Researcher: The site on this DUF4424 domain-containing protein from Limnohabitans is mostly loops, with greasy side chains lying among charged and polar ones. How does a small helical binder cover the former while satisfying the latter?

The target is MLCSLMVLLPTAQAFELQGEKTLVAETRDGQYTRIGRVEFTPAEKGQAKIRVHMDHAVMRDHFLSMREFKCLAAALEVTCHVPYPYANPATVSQDNWQWLDHHLLFLYKKPADFGAKLWNGIIFRWRMSPTGLEGLPQAVDLNLISAPPDKLDLPPYGQADSEPFAPDARWIRKLRIE

The starting binder is GMTLDELREAVVEAFEVGNYLRAMQLEQKFPDYSDAELDRMQREVAAMGDPELADFVRLLIESFRRSQQ

This is the structural model for those sequences.
């Protein structure tokens, strides 16, 4: 007599495009730090509007004049959020996270360097994970968006505009939205 | 290259629209200008009567000068 072992697998839940989610940075030292939150407001046809809010107790001023660039400072690297400067749809769907990528652009620099270089940009590429959304860093050149794009409703960074970093190259090695 | 007047107008525009990446790009042109020229730009901006703009340009020039150390 064969006993059927009924394996109860947890039901996979789609990431809900509504409400406030925690934005967490996983750093190279294995620490997890809440650096902000992301609000999702449902819109038409399975889309949601996004708003990103940095936690200014954690993401702090670093530049003298450009205080909109809030930064996570560490011993070997400073990572700063770069607010997207142009009018844009700010909408995402389960099949398209591109505007989330553009609302979570960063730059990196050495702590001892006073300024930053626009070719030291970071874009995070998002995918579903068991706990929500997971973003892995890729290199971008922020000069691409130092002038307004021709079409404001098209995200300017496509896949061909970014390159993976070597493993553990960046202080923030992963972002999570959960 | 940009004249000093063109640089000033571009920096002011970047501030007014909130384009910080453009402002950072313009700062990278500051080595093309003398200290006296940058001081003149700072004074001309301060005379426009917008304290936030004046502070922005002052700090932008200060940031550049510190990066040359």
């Amino acid at each position: 007599m064969l006993c059927s072992l009924m394996v109860l697998l947890p039901t996979a839940q789609a990431f809900e495009l509504q409400g406030e989610k925690t934005l967490v940075a996983e750093t190279r030292d294995g620490q997890y730090t809440r650096i902000g939150r992301v609000e999702f407001t449902p819109a038409e046809k399975g889309q949601a509007k996004i708003r990103v809010h940095m936690d200014h107790a954690v993401m702090r001023d670093h530049f003298l004049s450009m205080r909109e660039f809030k930064c996570l400072a560490a011993a070997l690297e400073v990572t700063c959020h770069v607010p997207y400067p142009y009018a844009n749809p700010a909408t995402v769907s389960q099949d398209n996270w591109q505007w989330l990528d553009h609302h979570l652009l960063f730059l990196y620099k050495k702590p001892a360097d006073f300024g930053a270089k626009l070719w030291n940009g970071i874009i995070f590429r998002w995918r579903m994970s068991p706990t929500g959304l997971e973003g892995l860093p890729q290199a971008v050149d922020l000069n691409l968006i130092s002038a307004p794009p021709d079409k404001l409703d098209l995200p300017p960074y496509g896949q061909a505009d970014s390159e993976p970093f070597a493993p553990d190259a960046r202080w923030i090695r992963k972002l999570r939205i959960e | 290259g940009m004249t000093l007047d063109e640089l000033r107008e571009a920096v002011v525009e970047a501030f007014e629209v909130g384009n910080y990446l453009r402002a950072m790009q313009l700062e990278q042109k500051f080595p093309d200008y003398s200290d006296a020229e940058l001081d003149r730009m700072q004074r001309e901006v301060a005379a426009m009567g917008d304290p936030e703009l004046a502070d922005f340009v002052r700090l932008l020039i200060e940031s550049f000068r510190r990066s040359q150390q």

Modeller: Every structure and binding outcome here is a prediction from a model, not a measurement. Each round is compared with the reference, the best design so far.

Researcher: Binder Asn19, in a loop, touches target Pro85 and Tyr86 and hydrogen-bonds to Tyr86 and the Ser146 backbone. Would swapping asparagine 19 to aspartate disrupt binding?

Modeller: No, predicted binding improves, and this becomes the reference. Asp19 loses the Ser146 bond but keeps the rest, and its carboxylate may accept Tyr86's hydrogen bond more strongly. Binder Gln25 and Gln28 also pick up bonds to target Ile145 and Asn143, respectively, as Gln25 releases its earlier ones.

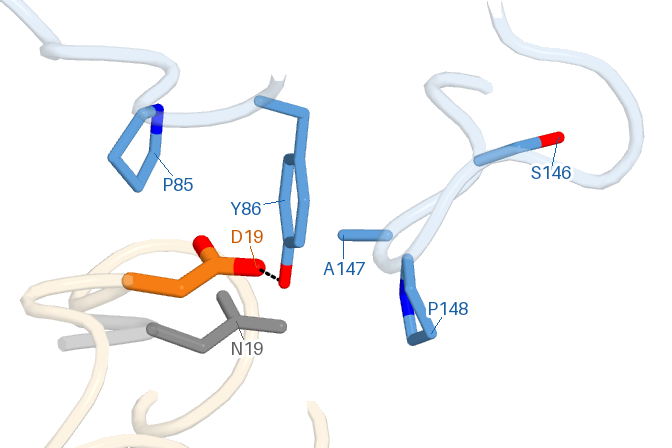
Asparagine 19 to aspartate near target Pro85, Tyr86 and Ser146, with the old side chain gray, the new orange and the target blue. Dashes in these pictures mark polar contacts in a single prediction; the description keeps to bonds found in a majority of the models.

Researcher: Binder Met24, on helix 2, lies against target Met66, Phe69, Ala116 and Leu118. Say we change methionine 24 to asparagine. Gain, loss or no real change?

Modeller: A large predicted loss, with no reliable bound arrangement. A short polar amide is probably a poor filler for this hydrophobic patch.

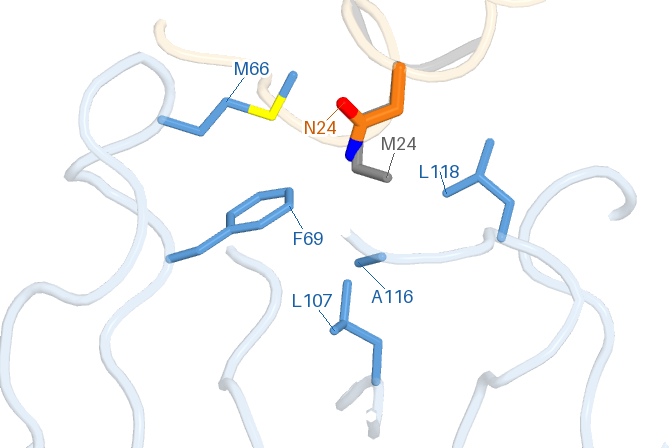
Methionine 24 to asparagine, overlaid on the earlier pose, with target Met66, Phe69 and Leu118.

Researcher: Binder Val17, on helix 1, only grazes target Pro85 and Tyr86. How does valine 17 to phenylalanine alter recognition?

Modeller: Predicted recognition worsens sharply, and the binder finds no convincing placement. The ring may be too bulky for this edge.

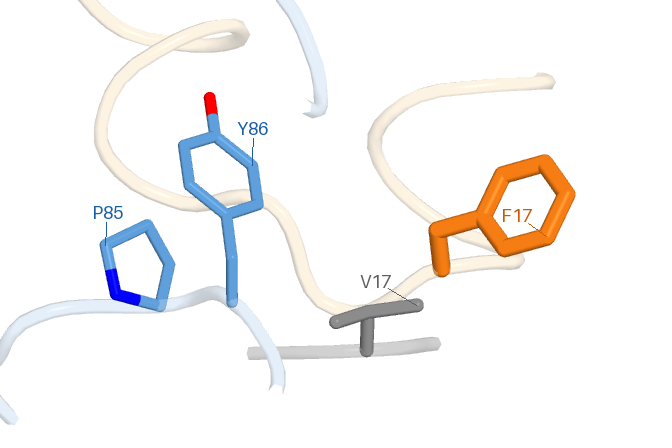
Valine 17 to phenylalanine beside target Pro85 and Tyr86.

Researcher: Binder Phe56, on helix 4, rests on target Met66. Does phenylalanine 56 to arginine make a weaker binder?

Modeller: No, a much stronger one is predicted, and it becomes the reference. Arg56 forms a salt bridge with target Glu68 and a hydrogen bond to the Ser65 backbone, apparently outweighing the like charge of target Arg67 nearby. Binder Glu52 also pairs with that arginine.

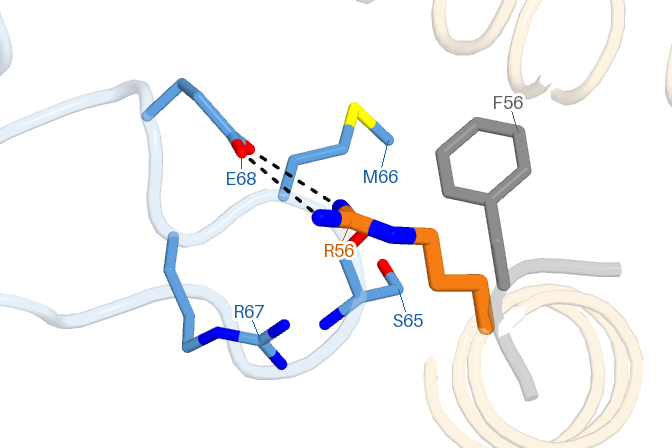
Phenylalanine 56 to arginine among target Ser65, Met66, Arg67 and Glu68.

Researcher: Binder Glu44 has no lasting target contact, while binder Arg66 touches target Phe114. Would glutamate 44 to aspartate with arginine 66 to methionine disrupt binding?

Modeller: No, predicted binding improves, and both enter the reference. Asp44 stays clear of the target, and the binder's new Met66 meets Phe114. An uncharged, greasy chain plausibly suits that ring, but neither swap can be credited separately.

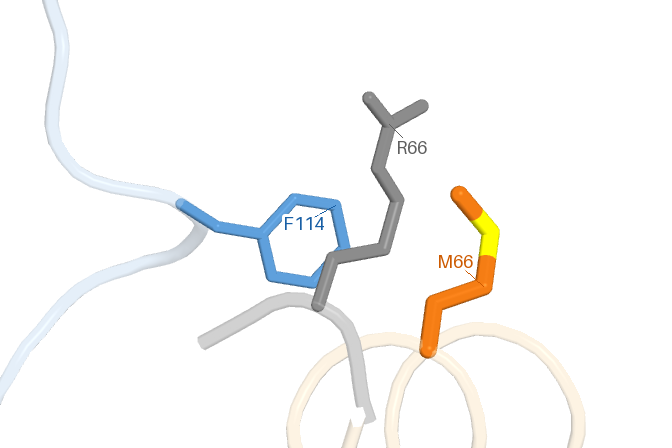
Arginine 66 to methionine beside target Phe114.

Researcher: Binder Val17 now touches target Tyr86, and binder Ser63 brushes target Ser65 and Phe114. Suppose we change valine 17 to isoleucine and serine 63 to aspartate. Gain, loss or neither?

Modeller: A predicted loss. Asp63 hydrogen-bonds to Ser65, but Ile17 leaves Tyr86. Position 17 may dislike extra bulk, as phenylalanine suggests, though either swap could be responsible.

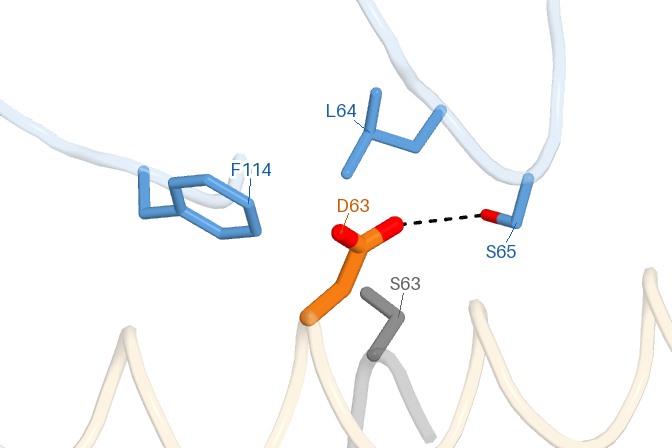
Serine 63 to aspartate near target Leu64, Ser65 and Phe114.

Researcher: Binder Leu59 rests on target Ser65, and binder Leu60 skims target Ser65 and Met66. How do leucine 59 to histidine and leucine 60 to isoleucine affect recognition?

Modeller: Predicted recognition is about unchanged, so the reference stays. His59 touches target Ser65 and Arg67 and bonds to the Leu64 backbone, while Ile60 meets target Met66. The added contacts bring no evident benefit.

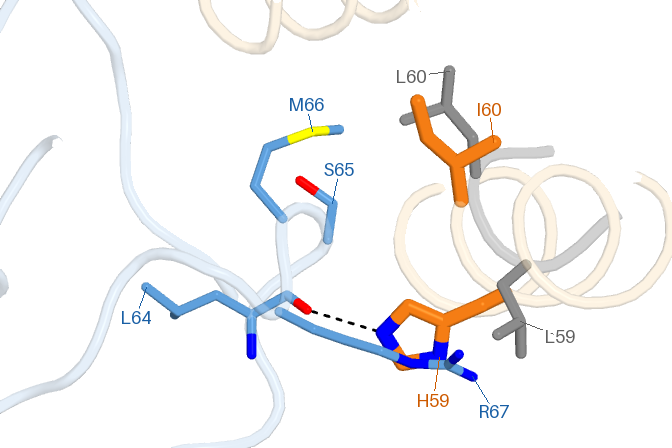
Leucine 59 to histidine and leucine 60 to isoleucine along target Leu64, Ser65, Met66 and Arg67.

Researcher: Binder Asp19 still touches target Pro85 and hydrogen-bonds to Tyr86. Does aspartate 19 to glycine weaken binding?

Modeller: Yes, in the prediction. Gly19 hardly reaches Tyr86, and binder Leu21 slips off target Leu118 and Leu142. Losing the side chain removes the bond and probably loosens the loop.

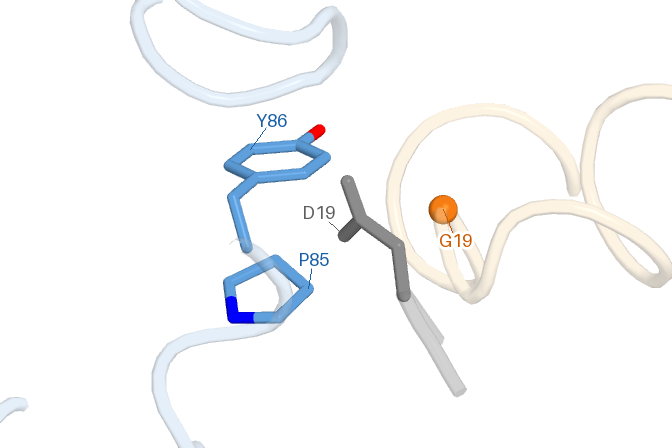
Aspartate 19 to glycine beside target Pro85 and Tyr86.

Researcher: Next to that aspartate, binder Tyr20 covers target Met66, Glu68 and Phe69. Would aspartate 19 to serine with tyrosine 20 to histidine disrupt binding?

Modeller: Yes, predicted binding drops. Both keep their partners, and His20 adds a bond to Glu68, but binder Leu21 and Gln28 lose target Leu118. That shift may matter, though I cannot assign it to either swap.

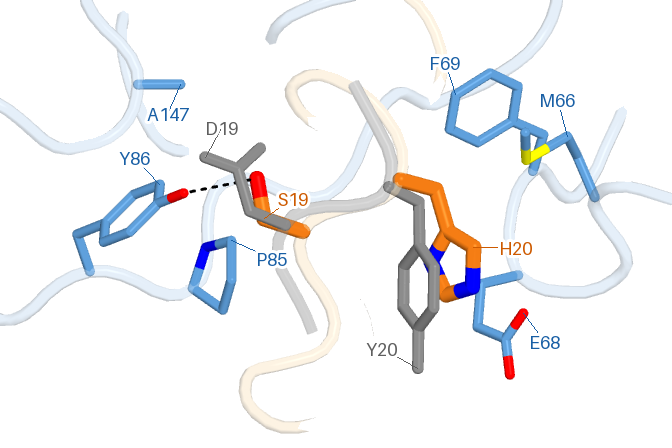
Aspartate 19 to serine and tyrosine 20 to histidine near target Met66, Glu68, Phe69, Pro85 and Tyr86.

Researcher: With Tyr20 back on that patch and binder Ser67 against target Phe114, say we change tyrosine 20 to alanine and serine 67 to methionine. Gain, loss or neither?

Modeller: No real change is predicted, and the reference stands. Both keep their partners, while binder Arg22 and Ala23 reach target Ala147 and Met66, respectively. Those contacts or the methionine might offset the missing ring.

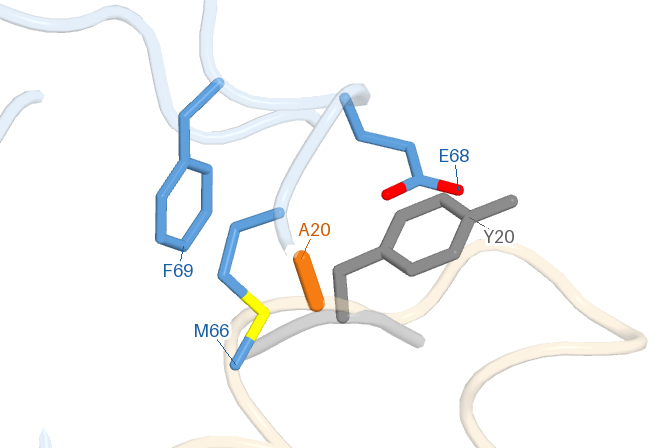
Tyrosine 20 to alanine beside target Met66, Glu68 and Phe69.

Researcher: Returning to binder Leu59, on target Ser65, how does leucine 59 to tryptophan alter recognition?

Modeller: Hardly at all in the model, so leucine stays. Trp59 adds contact with target Leu64. Together with the histidine result, that suggests a roomy, undemanding position.

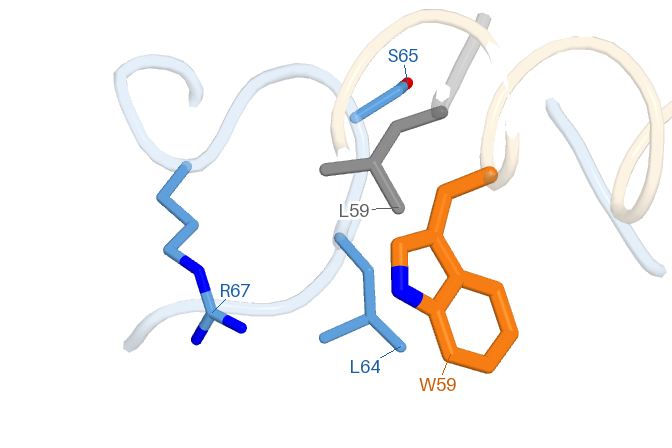
Leucine 59 to tryptophan near target Leu64, Ser65 and Arg67.

Researcher: Binder Tyr20 lies over target Met66, Glu68 and Phe69. Does tyrosine 20 to lysine make a weaker binder?

Modeller: Yes, a far weaker one is predicted, although Lys20 keeps those neighbours and forms a salt bridge with Glu68. Binder Leu21 and Gln25 lose target Leu142. Burying a charge beside hydrophobic residues may cost more than the bridge repays.

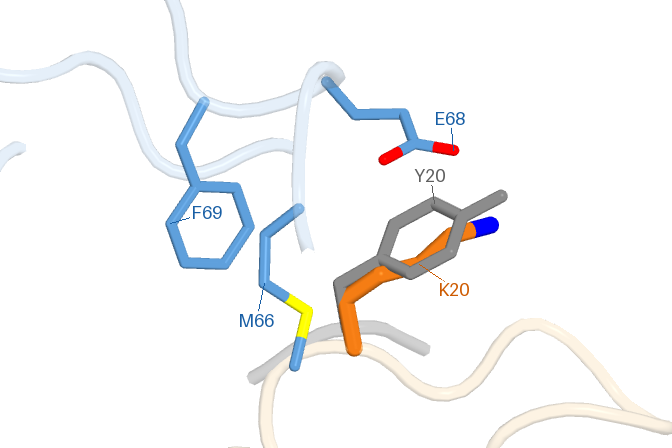
Tyrosine 20 to lysine beside target Met66, Glu68 and Phe69.

Researcher: Binder Leu21 nestles among target Val82, Leu118, Leu142 and Ile145. Binder Gln28 touches Leu118 and hydrogen-bonds to target Asn143. Would leucine 21 to isoleucine with glutamine 28 to arginine disrupt binding?

Modeller: Yes, predicted binding falls. Ile21 trades Leu142 and Ile145 for target Pro85, and Arg28 abandons its partners for target Trp119. Either the altered branching or the lost bond could explain it.

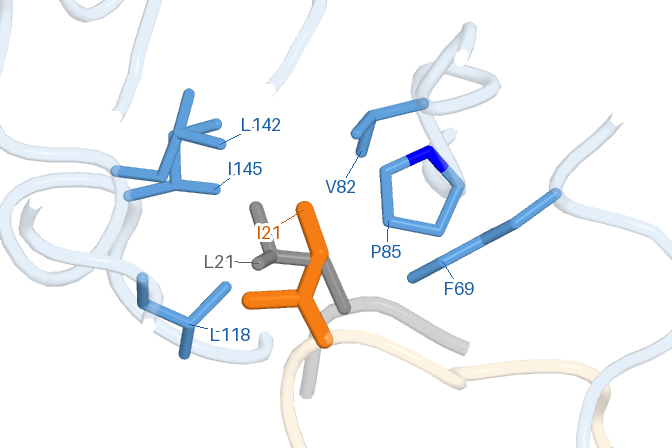
Leucine 21 to isoleucine among target Val82, Pro85, Leu118, Leu142 and Ile145.

Researcher: Take binder Tyr20 again, on target Met66, Glu68 and Phe69. Is tyrosine 20 to valine a gain, a loss or neither?

Modeller: A predicted loss. Val20 keeps those neighbours, but binder Leu21 and Gln28 leave target Leu118. Since the alanine variant holds up, size alone seems an unlikely cause, and valine's branching may suit the helix poorly.

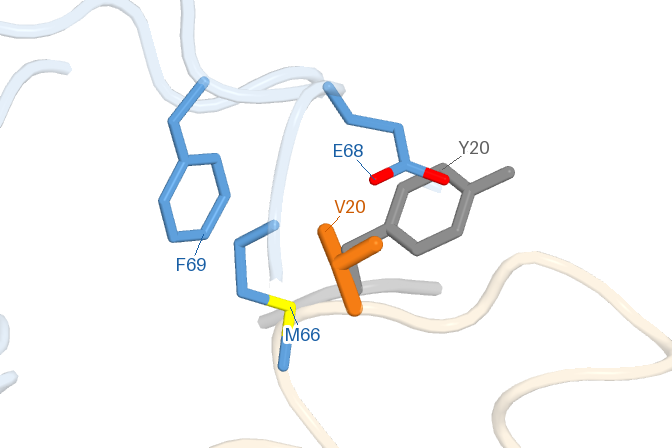
Tyrosine 20 to valine beside target Met66, Glu68 and Phe69.

Researcher: Binder Glu27, on helix 2, makes no persistent target contact. How does glutamate 27 to glutamine change recognition?

Modeller: Predicted recognition improves, making this the reference. Gln27 has no persistent contact either, so the contacts do not explain the gain.

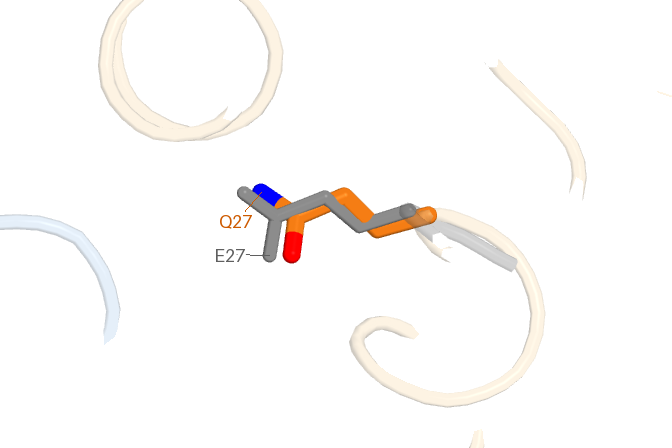
Glutamate 27 to glutamine, with no target residue close enough to draw.

Researcher: Binder Tyr20 now hydrogen-bonds to target Glu68 from its usual patch, and binder Arg56 forms a salt bridge there. Do tyrosine 20 to glutamate and arginine 56 to serine weaken binding?

Modeller: Yes, severely in the prediction, leaving no trustworthy pose. The pair removes Glu68's positive partner and puts a negative charge nearby, and either could hurt.

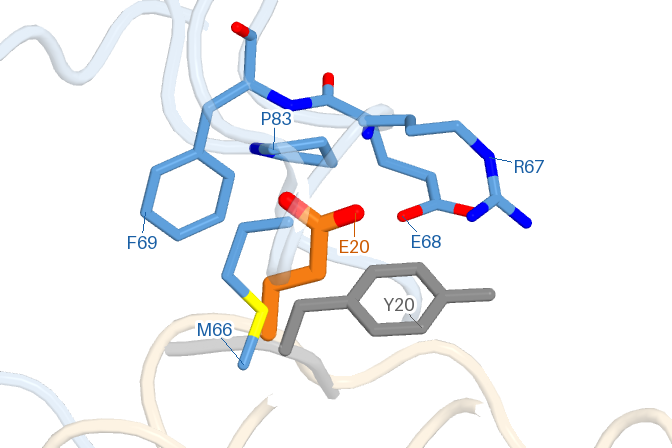
Tyrosine 20 to glutamate, overlaid on the earlier pose, with target Met66, Arg67, Glu68 and Phe69.

Researcher: Binder Arg56 pairs with target Glu68 but sits near target Arg67. Would arginine 56 to alanine alone disrupt binding?

Modeller: Yes, predicted binding falls steeply. Ala56 makes no lasting contact, suggesting that the salt bridge is worth much more than relief from the repulsion.

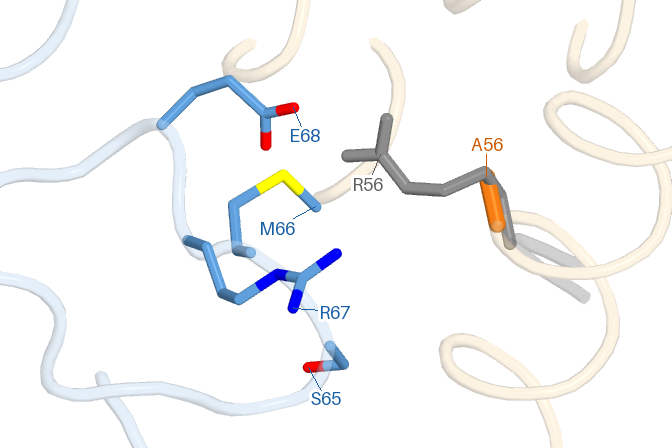
Arginine 56 to alanine near target Ser65, Arg67 and Glu68.

Researcher: Binder Gln28 touches target Leu118 and bonds to Asn143. Say we change glutamine 28 to isoleucine. Gain, loss or neither?

Modeller: A large predicted loss. Ile28 only brushes those residues, and binder Leu21 loses target Leu142. Glutamine's reach and amide probably both matter.

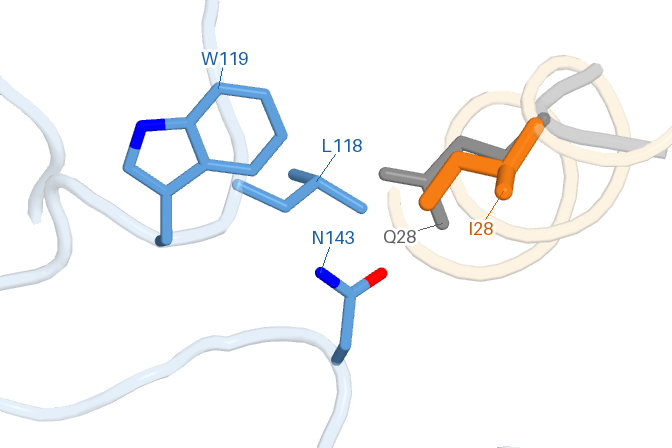
Glutamine 28 to isoleucine near target Leu118, Trp119 and Asn143.

Researcher: Which design comes out best overall?

Modeller: The one carrying Asp19, Gln27, Asp44, Arg56 and Met66. It has a confidently modelled interface and far better predicted binding than the start.

Its sequence is GMTLDELREAVVEAFEVGDYLRAMQLQQKFPDYSDAELDRMQRDVAAMGDPELADRVRLLIESFRMSQQ

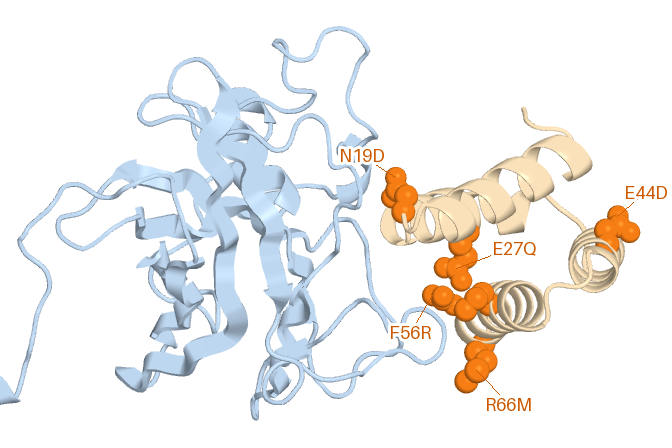
The final complex, with the target pale blue, the binder pale orange and side chains that differ from the start as orange spheres.

Researcher: So what does this target want from a binder?

Modeller: The predictions favor a hydrophobic centre on helix 2, with binder Leu21 against target Val82, Leu118, Leu142 and Ile145, and binder Met24 against target Met66, Phe69 and Leu118. Around it, they favor well-placed polar groups: binder Asp19 for target Tyr86, Arg56 for target Glu68, and Gln25 and Gln28 for the target stretch around Asn143.

On the binder, tyrosine suits position 20, although alanine passes alongside Met67. Neutral glutamine is preferred at 27, methionine at 66 is supported only together with Asp44, and position 59 is permissive. The predictions argue against bulk at 17, glycine at 19, charge or valine at 20, a short polar residue at 24, isoleucine at 28, and giving up the arginine at 56.